The target is a cytoplasmic protein from Pseudomonadota.

Target sequence: MSQKFASMDELFEALSHSAFRSKFRLSYADRTYAETRNDELLKKHAKEILHDRIGSANPKNDGKQTPYKGHPIFTAQHATGCCCRGCLYKWHGIDKGRELTEEELNTLSDVILEWIHRDLQKPTPKKRVRKGETLDLFDQD

Starting nanobody, numbered sequentially along the chain: QLQLVESGGGLVQAGGSMRLSCAASRNIKYLETGWHRQAPGKQRELVAKIILGMPNYADSVKGRFTISRDNTKNTVYLQMNSLKVEDTAVYYCAALDLDTNDVYWGQGTQVTVSS

The predicted pose of the binder on its target:
Amino acid sequence: MSQKFASMDELFEALSHSAFRSKFRLSYADRTYAETRNDELLKKHAKEILHDRIGSANPKNDGKQTPYKGHPIFTAQHATGCCCRGCLYKWHGIDKGRELTEEELNTLSDVILEWIHRDLQKPTPKKRVRKGETLDLFDQD
Amino acid sequence: QLQLVESGGGLVQAGGSMRLSCAASRNIKYLETGWHRQAPGKQRELVAKIILGMPNYADSVKGRFTISRDNTKNTVYLQMNSLKVEDTAVYYCAALDLDTNDVYWGQGTQVTVSS
């Protein structure tokens, strides 16, 4: 297994120095959902997403495999460099061009959950403005 | 392309229940799917949406409506309980493809709640 960092703390320290990665926060809705779910369910979904969307040797939609919003796991993937095969190579030392292993799926899903847990310890973000709520889901770029 | 077909609407007495269904023409696992409604003279508004087990509800329906879906049947459901006259509207199934940002709409089904 190729590991770029010796520990979770070393990875998260490195992520904190990236302007792009350090800007991600869970939305009010994503926090509400994440606070009410057990880790087993979140990990199951994280593993499914990683397997289904970026786990193959040559995933579809190269570089665009992970949405930016809609679910707390998507946000966590961007924040931790688990959002595409290029990011997995850069941040986690996982080679392109081969299928992700079960061990890699387990390790990456744990990273995703750790980011969510750390974000939940930060101050709660402001609740989203309701005027655009209906339109934001289906009418925004 | 994605086609959405609603069913289950009709007339119901206030306090009653109704279940809407929306059949999708392809896999919906990674689509944000849900229901909007439009009452006469009002703008279309989000009622409920769901993706990967995460539901969201408009405040006006929380505790009364439940959204769910069965990915093996490519179907989204809206269980509506404790219906009120103000729930009267045309209900539209909607889906957002998070990969393309394409939005798809059904034709709508009328729900009428009589007092």
């Amino acid at each position: 297994m190729s590991q770029k960092f010796a520990s979770m703390d070393e990875l998260f320290e490195a992520l904190s120095h990236s302007a792009f990665r350090s800007k991600f926060r869970l939305s009010y809705a994503d926090r509400t959902y994440a606070e009410t779910r057990n880790d087993e369910l979140l990990k199951k979904h994280a593993k499914e997403i990683l397997h289904d969307r970026i786990g193959s040797a040559n995933p579809k939609n190269d570089g665009k495999q992970t949405p930016y919003k809609g679910h707390p796991i998507f946000t966590a993937q961007h924040a931790t460099g688990c959002c595409c095969r290029g990011c997995l190579y850069k941040w986690h030392g996982i080679d392109k061009g081969r299928e992700l292993t079960e061990e890699e799926l387990n390790t990456l899903s744990d990273v995703i959950l750790e980011w969510i847990h750390r974000d939940l310890q930060k101050p709660t973000p402001k609740k989203r403005v309701r005027k655009g709520e209906t339109l934001d889901l289906f009418d925004q770029d | 392309q994605l086609q959405l077909v609603e069913s289950g609407g009709g007339l119901v007495q206030a306090g009653g229940s109704m279940r809407l269904s929306c059949a999708a023409s392809r896999n919906i696992k990674y689509l944000e799917t849900g229901w909007h409604r439009q009452a006469p003279g009002k703008q279309r508004e989000l009622v409920a949406k769901i993706i990967l087990g995460m539901p969201n509800y408009a405040d006006s329906v929380k505790g009364r409506f439940t959204i769910s879906r069965d990915n093996t049947k490519n179907t989204v459901y809206l269980q509506m309980n404790s219906l009120k006259v103000e729930d009267t509207a045309v209900y539209y199934c909607a889906a957002l493809d998070l990969d393309t940002n394409d939005v798809y709409w059904g034709q709508g089904t009328q729900v009428t709640v009589s007092s």

All structures and outcomes described here are computed predictions that no measurement has confirmed.

Is I51D/G53A in the binder a good idea or a bad idea for binding?

Result: A bad idea; predicted binding drops, so the starting design remains the parent sequence. The binder's I51 rests against the target's F74, while its G53 only grazes target Y33 and R37. The variant cannot be placed reliably. A charge beside an aromatic ring may be costly, but the added methyl at 53 could also be responsible.

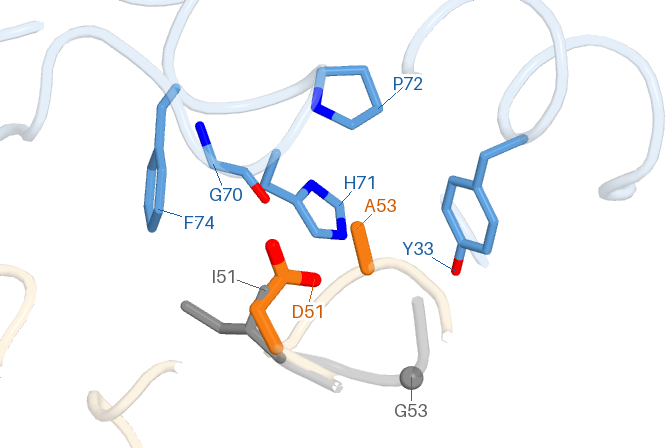
I51D/G53A laid onto the parent's pose near target Y33, H71 and F74, with old side chains gray, new ones orange and target residues blue. Dashes in these pictures mark polar contacts in a single prediction; a bond that most other predictions lack is treated as absent in the text.

Could M54V/D99Y cost the binder some of its grip on the target?

Result: Yes, the modelled grip loosens sharply, and no dependable pose emerges. In the parent sequence, M54 nestles among target A29, D30, Y33, H71 and P72, and D99 forms a salt bridge with target R53. Valine lacks methionine's reach and tyrosine lacks aspartate's charge, so either change could do harm.

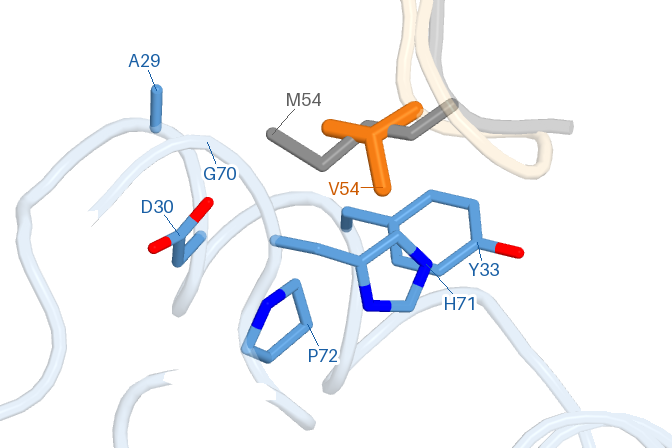
M54V among target A29, D30, Y33, H71 and P72.

Does the G53V/M54Y variant represent an improvement in binding?

Result: No, a predicted regression. Both changes add bulk near target Y33, where the parent sequence has a tiny glycine and a flexible methionine. Crowding is plausible, though the variant's position is too uncertain to show it.

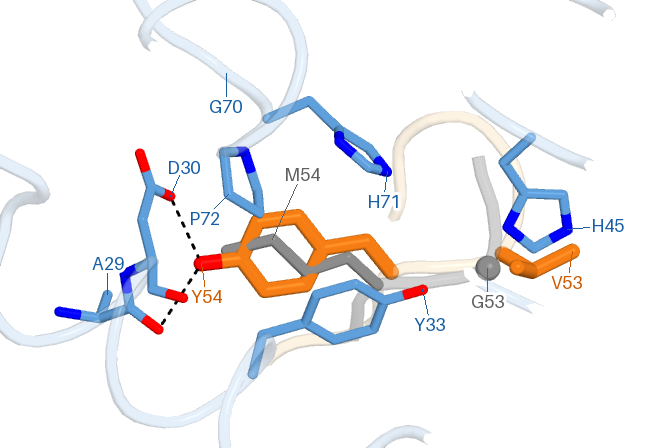
G53V/M54Y beside target Y33, H45, H71 and P72.

How about M54E/L96Y: good idea or bad idea?

Result: A bad idea; computed binding drops steeply, leaving no trustworthy pose. Glutamate would bring a negative charge to the site M54 fills beside target D30, which may repel it. The binder's L96, which touches target F138, changes too, so this variant alone cannot assign the blame.

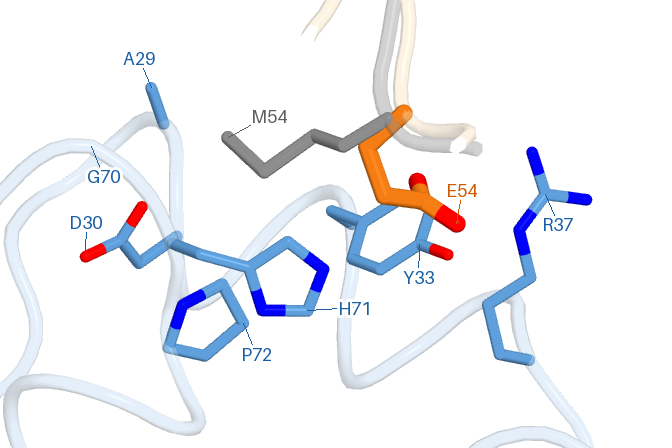
M54E laid onto the parent's pose, with target A29, D30, Y33, R37 and H71.

Could L52I/L96Y weaken the binder's hold?

Result: No, the predicted hold tightens, and this becomes the parent sequence. The binder's I52 keeps leucine's contacts with target I49, H71 and F74, including the backbone hydrogen bond to H71, and also reaches H45. Binder Y96 still meets target F138, and binder Y30 gains a hydrogen bond to the backbone of target E48. Neither change can claim the gain alone, but the presence of L96Y here suggests that M54E is the trouble in the previous variant.

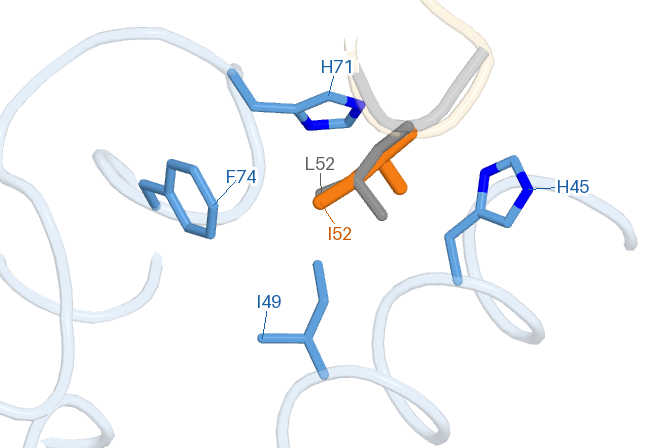
L52I with target H45, I49, H71 and F74.

Does I52R/L98Y improve binding to the target?

Result: No, a large regression is predicted. In the parent sequence, I52 sits against the hydrophobic I49 and F74 of the target, and L98 leans on target P67. The variant finds no convincing placement. A long, charged arginine probably suits that hydrophobic patch poorly, although the larger ring at 98 may contribute.

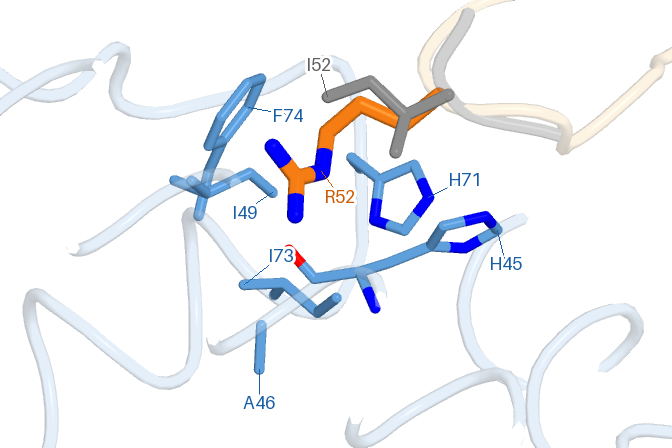
I52R laid onto the parent's pose among target H45, I49, H71 and F74.

Good idea or bad idea for binding: I52Q/G53H/L98F?

Result: A bad idea; expected affinity falls a long way, and the new contacts cannot be read with confidence. The binder's hydrophobic I52 turns polar, its G53, which has a backbone hydrogen bond to target Y33, acquires a ring, and its L98 grows beside target P67. Any of these could upset the fit.

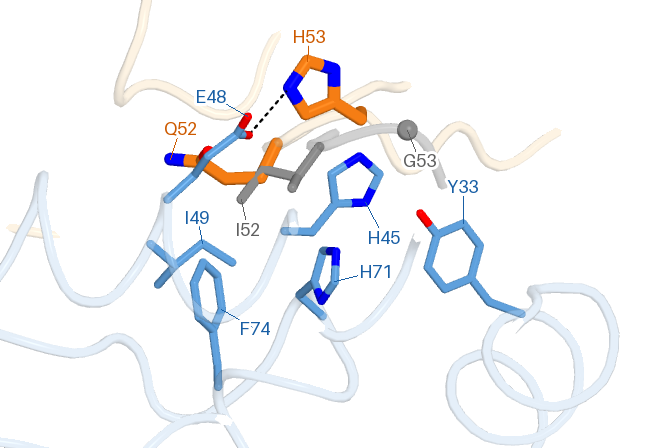
I52Q/G53H near target Y33, H45, I49, H71 and F74.

Could D99E cost the binder some grip?

Result: Yes, the modelled grip loosens. Glutamate keeps the salt bridge to target R53 and adds contact with target Q65, but binder G53 loses its hydrogen bond to target Y33. Keeping the charge is apparently not enough, and side-chain length may matter too.

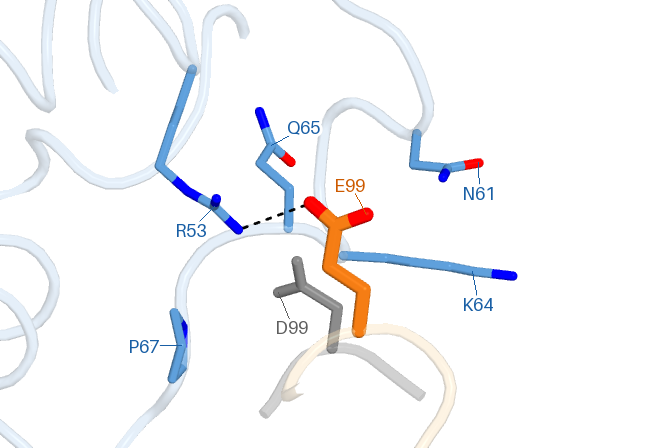
D99E with target R53, Q65 and P67.

Does the G53F variant bind better?

Result: No, it is predicted to bind far worse, with no reliable pose. This change isolates binder position 53, where glycine's backbone bonds to target Y33. There may be no room for a ring, or the loop may need a backbone shape that glycine adopts most easily. Either reading fits the losses in the variants carrying alanine, valine or histidine here.

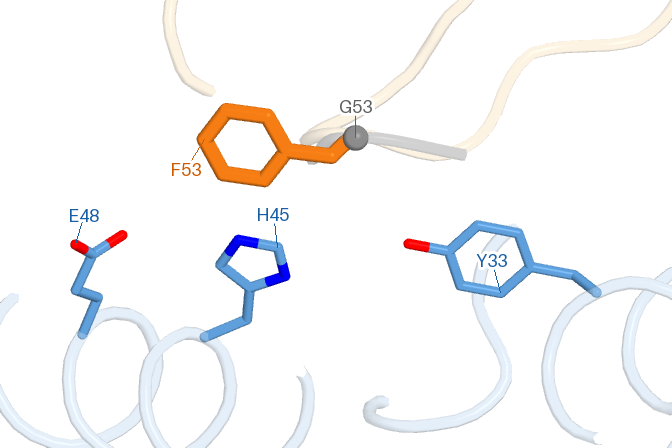
G53F near target Y33, H45 and E48.

And I51L: good idea or bad idea?

Result: A good idea; predicted affinity rises, and I51L joins the parent sequence. The side chain stays hydrophobic but trades contact with target F74 for target G70. Meanwhile, binder E32 and K49 lose touch with target F138, and binder W105 with target L137. Leucine's shape may suit the loop better, but the contacts do not explain the gain.

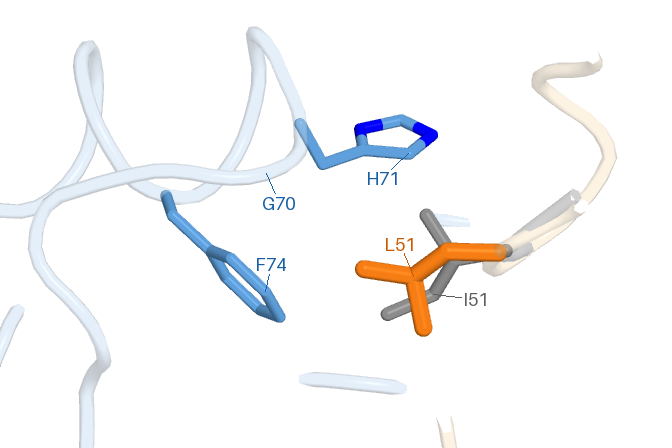
I51L beside target G70, H71 and F74.

Might I52L/N56E loosen the binder's grip?

Result: Yes, the computed grip weakens. Returning to leucine gives up the contact with target H45, and binder G53 loses its bond to target Y33. Binder residue 56 only brushes target A29 before and after, which makes I52L the likelier cause without proving it.

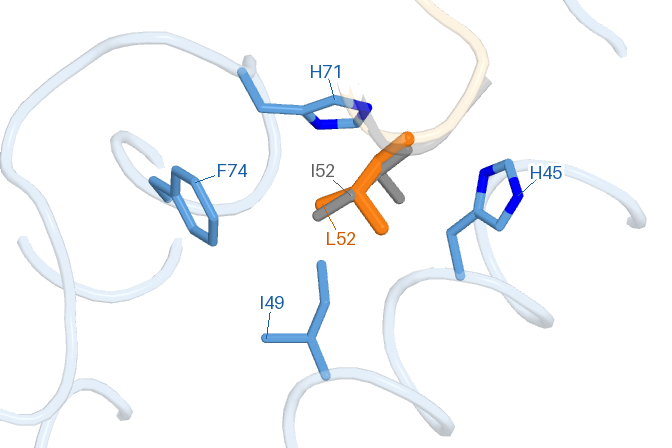
I52L with target H45, I49, H71 and F74.

Does P55A represent an improvement?

Result: No; predicted binding is neither better nor worse, and the parent sequence stays. Alanine gives up proline's contact with target Y33, and binder G53's hydrogen bond to that residue goes too. Binder E32 and K49 return to target F138, with K49 also bonding to its backbone, so gains and losses may cancel.

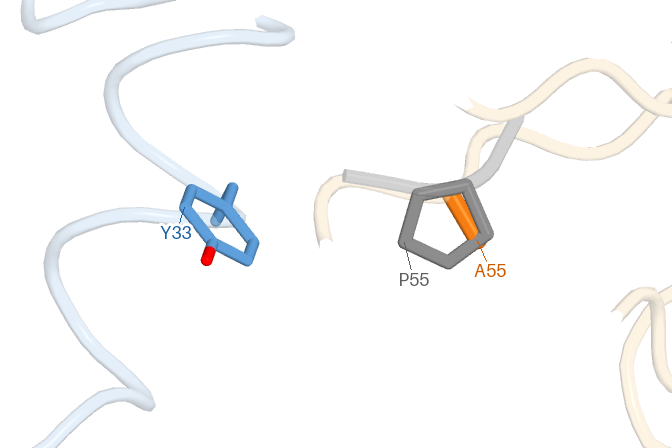
P55A beside target Y33.

With L51 now in the binder, is D99E a good idea or a bad one?

Result: A bad one; modelled binding drops again. Glutamate once more pairs with target R53 and touches Q65, and contacts with target L137 and F138 even return. This time binder G53 keeps its hydrogen bond, so losing it cannot explain both results. Aspartate seems preferred, for a reason the contacts do not reveal.

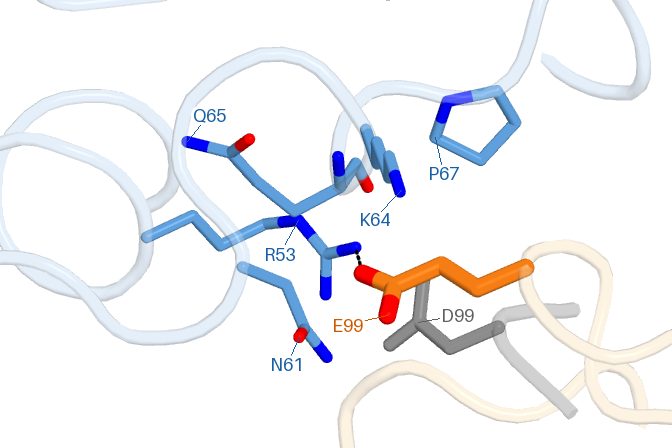
D99E near target R53, N61, K64 and Q65.

Could E32Y/I52L cost the binder some of its hold?

Result: Yes, the hold is expected to slacken. Where binder E32 only skims target F138, tyrosine lies against target G70 and L137. Binder L52 exchanges isoleucine's packing against target H45 for a backbone hydrogen bond, and binder H36 and L51 pick up target D136 and F74, respectively. New contacts evidently do not guarantee a gain. Both variants carrying I52L fare worse, which hints that isoleucine fits better.

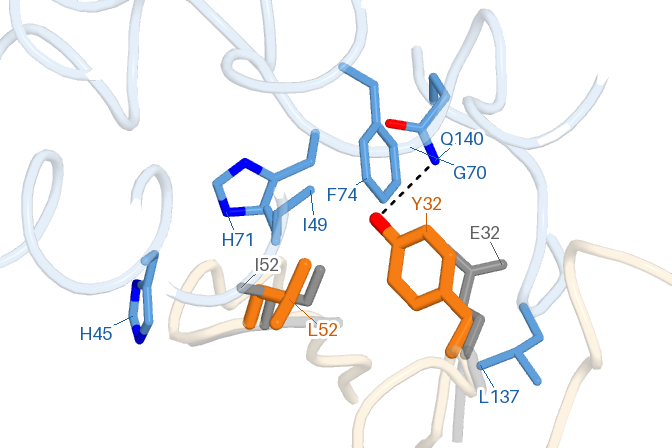
E32Y/I52L with target H45, I49, G70, F74 and L137.

Is D102E an improvement in binding?

Result: No; computed binding is about the same, and the change is not kept. Neither acid makes a lasting contact with the target, which probably explains why the extra length matters little.

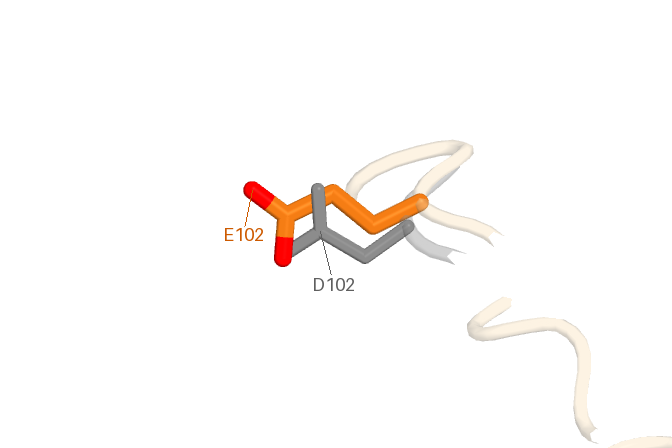
D102E, with no target residue close enough to be drawn.

What about V103G: good idea or bad idea?

Result: A good idea; predicted affinity rises, and the parent sequence takes on V103G. The valine has no stable target contact by this stage, and glycine only just reaches target L137. The pose shifts, however, bringing binder L46 against target Q140 and binder E32 against target F138. Removing the side chain may let the binder settle differently, even though this leaves its E32 close to the like-charged D136 of the target.

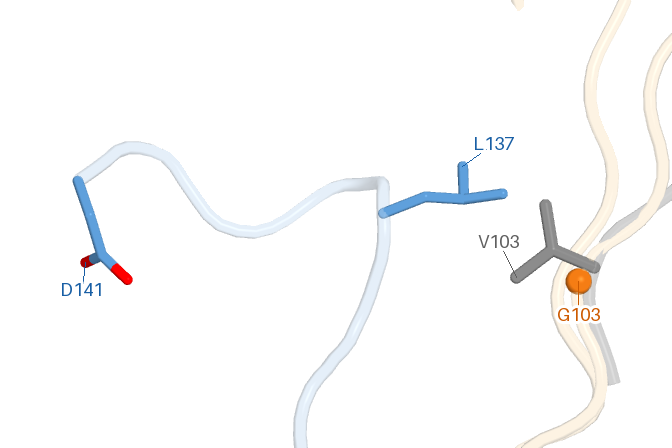
V103G near target L137 and D141.

Could D102E cost any grip now that the binder carries G103?

Result: No, the modelled grip stays as before, and so does the parent sequence. Even after the shift in pose, neither aspartate nor glutamate at this position engages the target steadily.

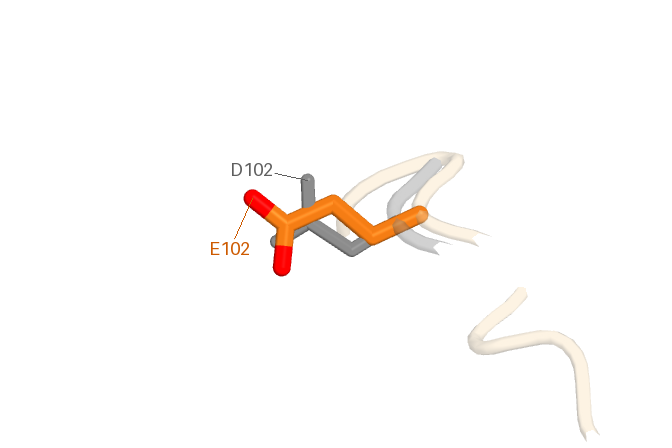
D102E on the binder, with no target residue within drawing distance.

Does the E32T/P55A/N56E variant represent an improvement in binding?

Result: Yes, a predicted improvement, and the changes are kept. Threonine preserves the contact with target F138 while removing the negative charge beside target D136, and binder K49 gains a hydrogen bond to the backbone of F138. Target Y33 loses its contact with binder residue 55 and its bond to binder G53, while binder residue 56 still only grazes target A29. Relief of charge repulsion is a plausible cause, since P55A alone is neutral in an earlier parent sequence, but no variant isolates E32T.

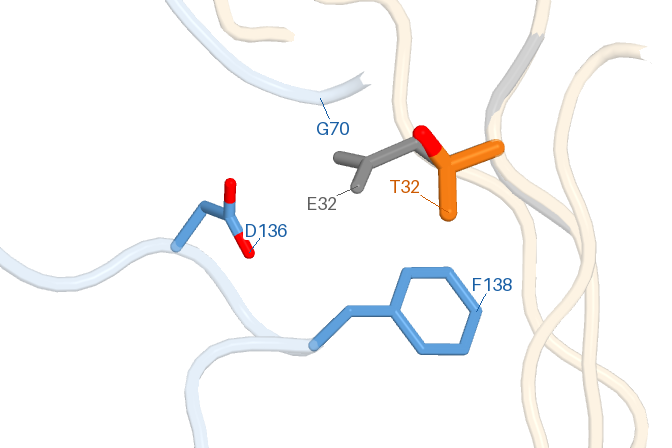
E32T with target G70, D136 and F138.

The best design overall carries E32T/I51L/L52I/P55A/N56E/L96Y/V103G. It is predicted to bind far better than the starting nanobody, and its interface is modelled with confidence.

Final sequence: QLQLVESGGGLVQAGGSMRLSCAASRNIKYLTTGWHRQAPGKQRELVAKILIGMAEYADSVKGRFTISRDNTKNTVYLQMNSLKVEDTAVYYCAAYDLDTNDGYWGQGTQVTVSS

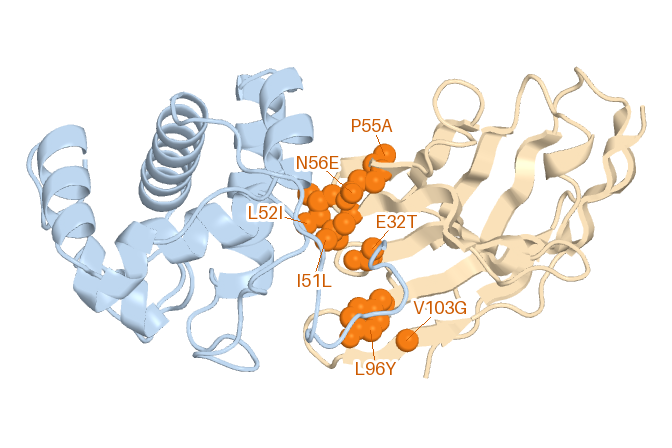
The whole final complex, with the target pale blue, the binder pale orange and the side chains that differ from the start as orange spheres.

What does this target want from a binder?

The predictions favor a hydrophobic, closely fitted CDR2 loop. That means leucine at binder position 51 against target G70, isoleucine at 52 against target H45, I49, H71 and F74, glycine at 53, and a flexible methionine at 54 among target A29, D30, Y33, H71 and P72. Complementary polar groups come from the other loops: binder K29 pairs with target E48 and D52, binder Y30 hydrogen-bonds to the same residues, and binder D99 pairs with target R53, where aspartate does better than glutamate. Binder L98 adds nonpolar contact with target P67 and K69.

A second patch gathers around target L137 and F138, using the binder's T32, H36, L46, K49, A94, Y96 and W105. Here the favored design has a small, uncharged residue at 32, an aromatic ring at 96 and glycine at nearby 103. The other residues of this patch, like binder K29 and Y30, are never varied, so their importance is inferred from contacts alone.

The predictions argue against bulk at binder position 53 and a longer acid at 99. Less directly, because the changes come in combinations, they also disfavor charged or polar side chains at 51 and 52, replacements for M54, aromatic rings at 98, and a negative charge facing target D136.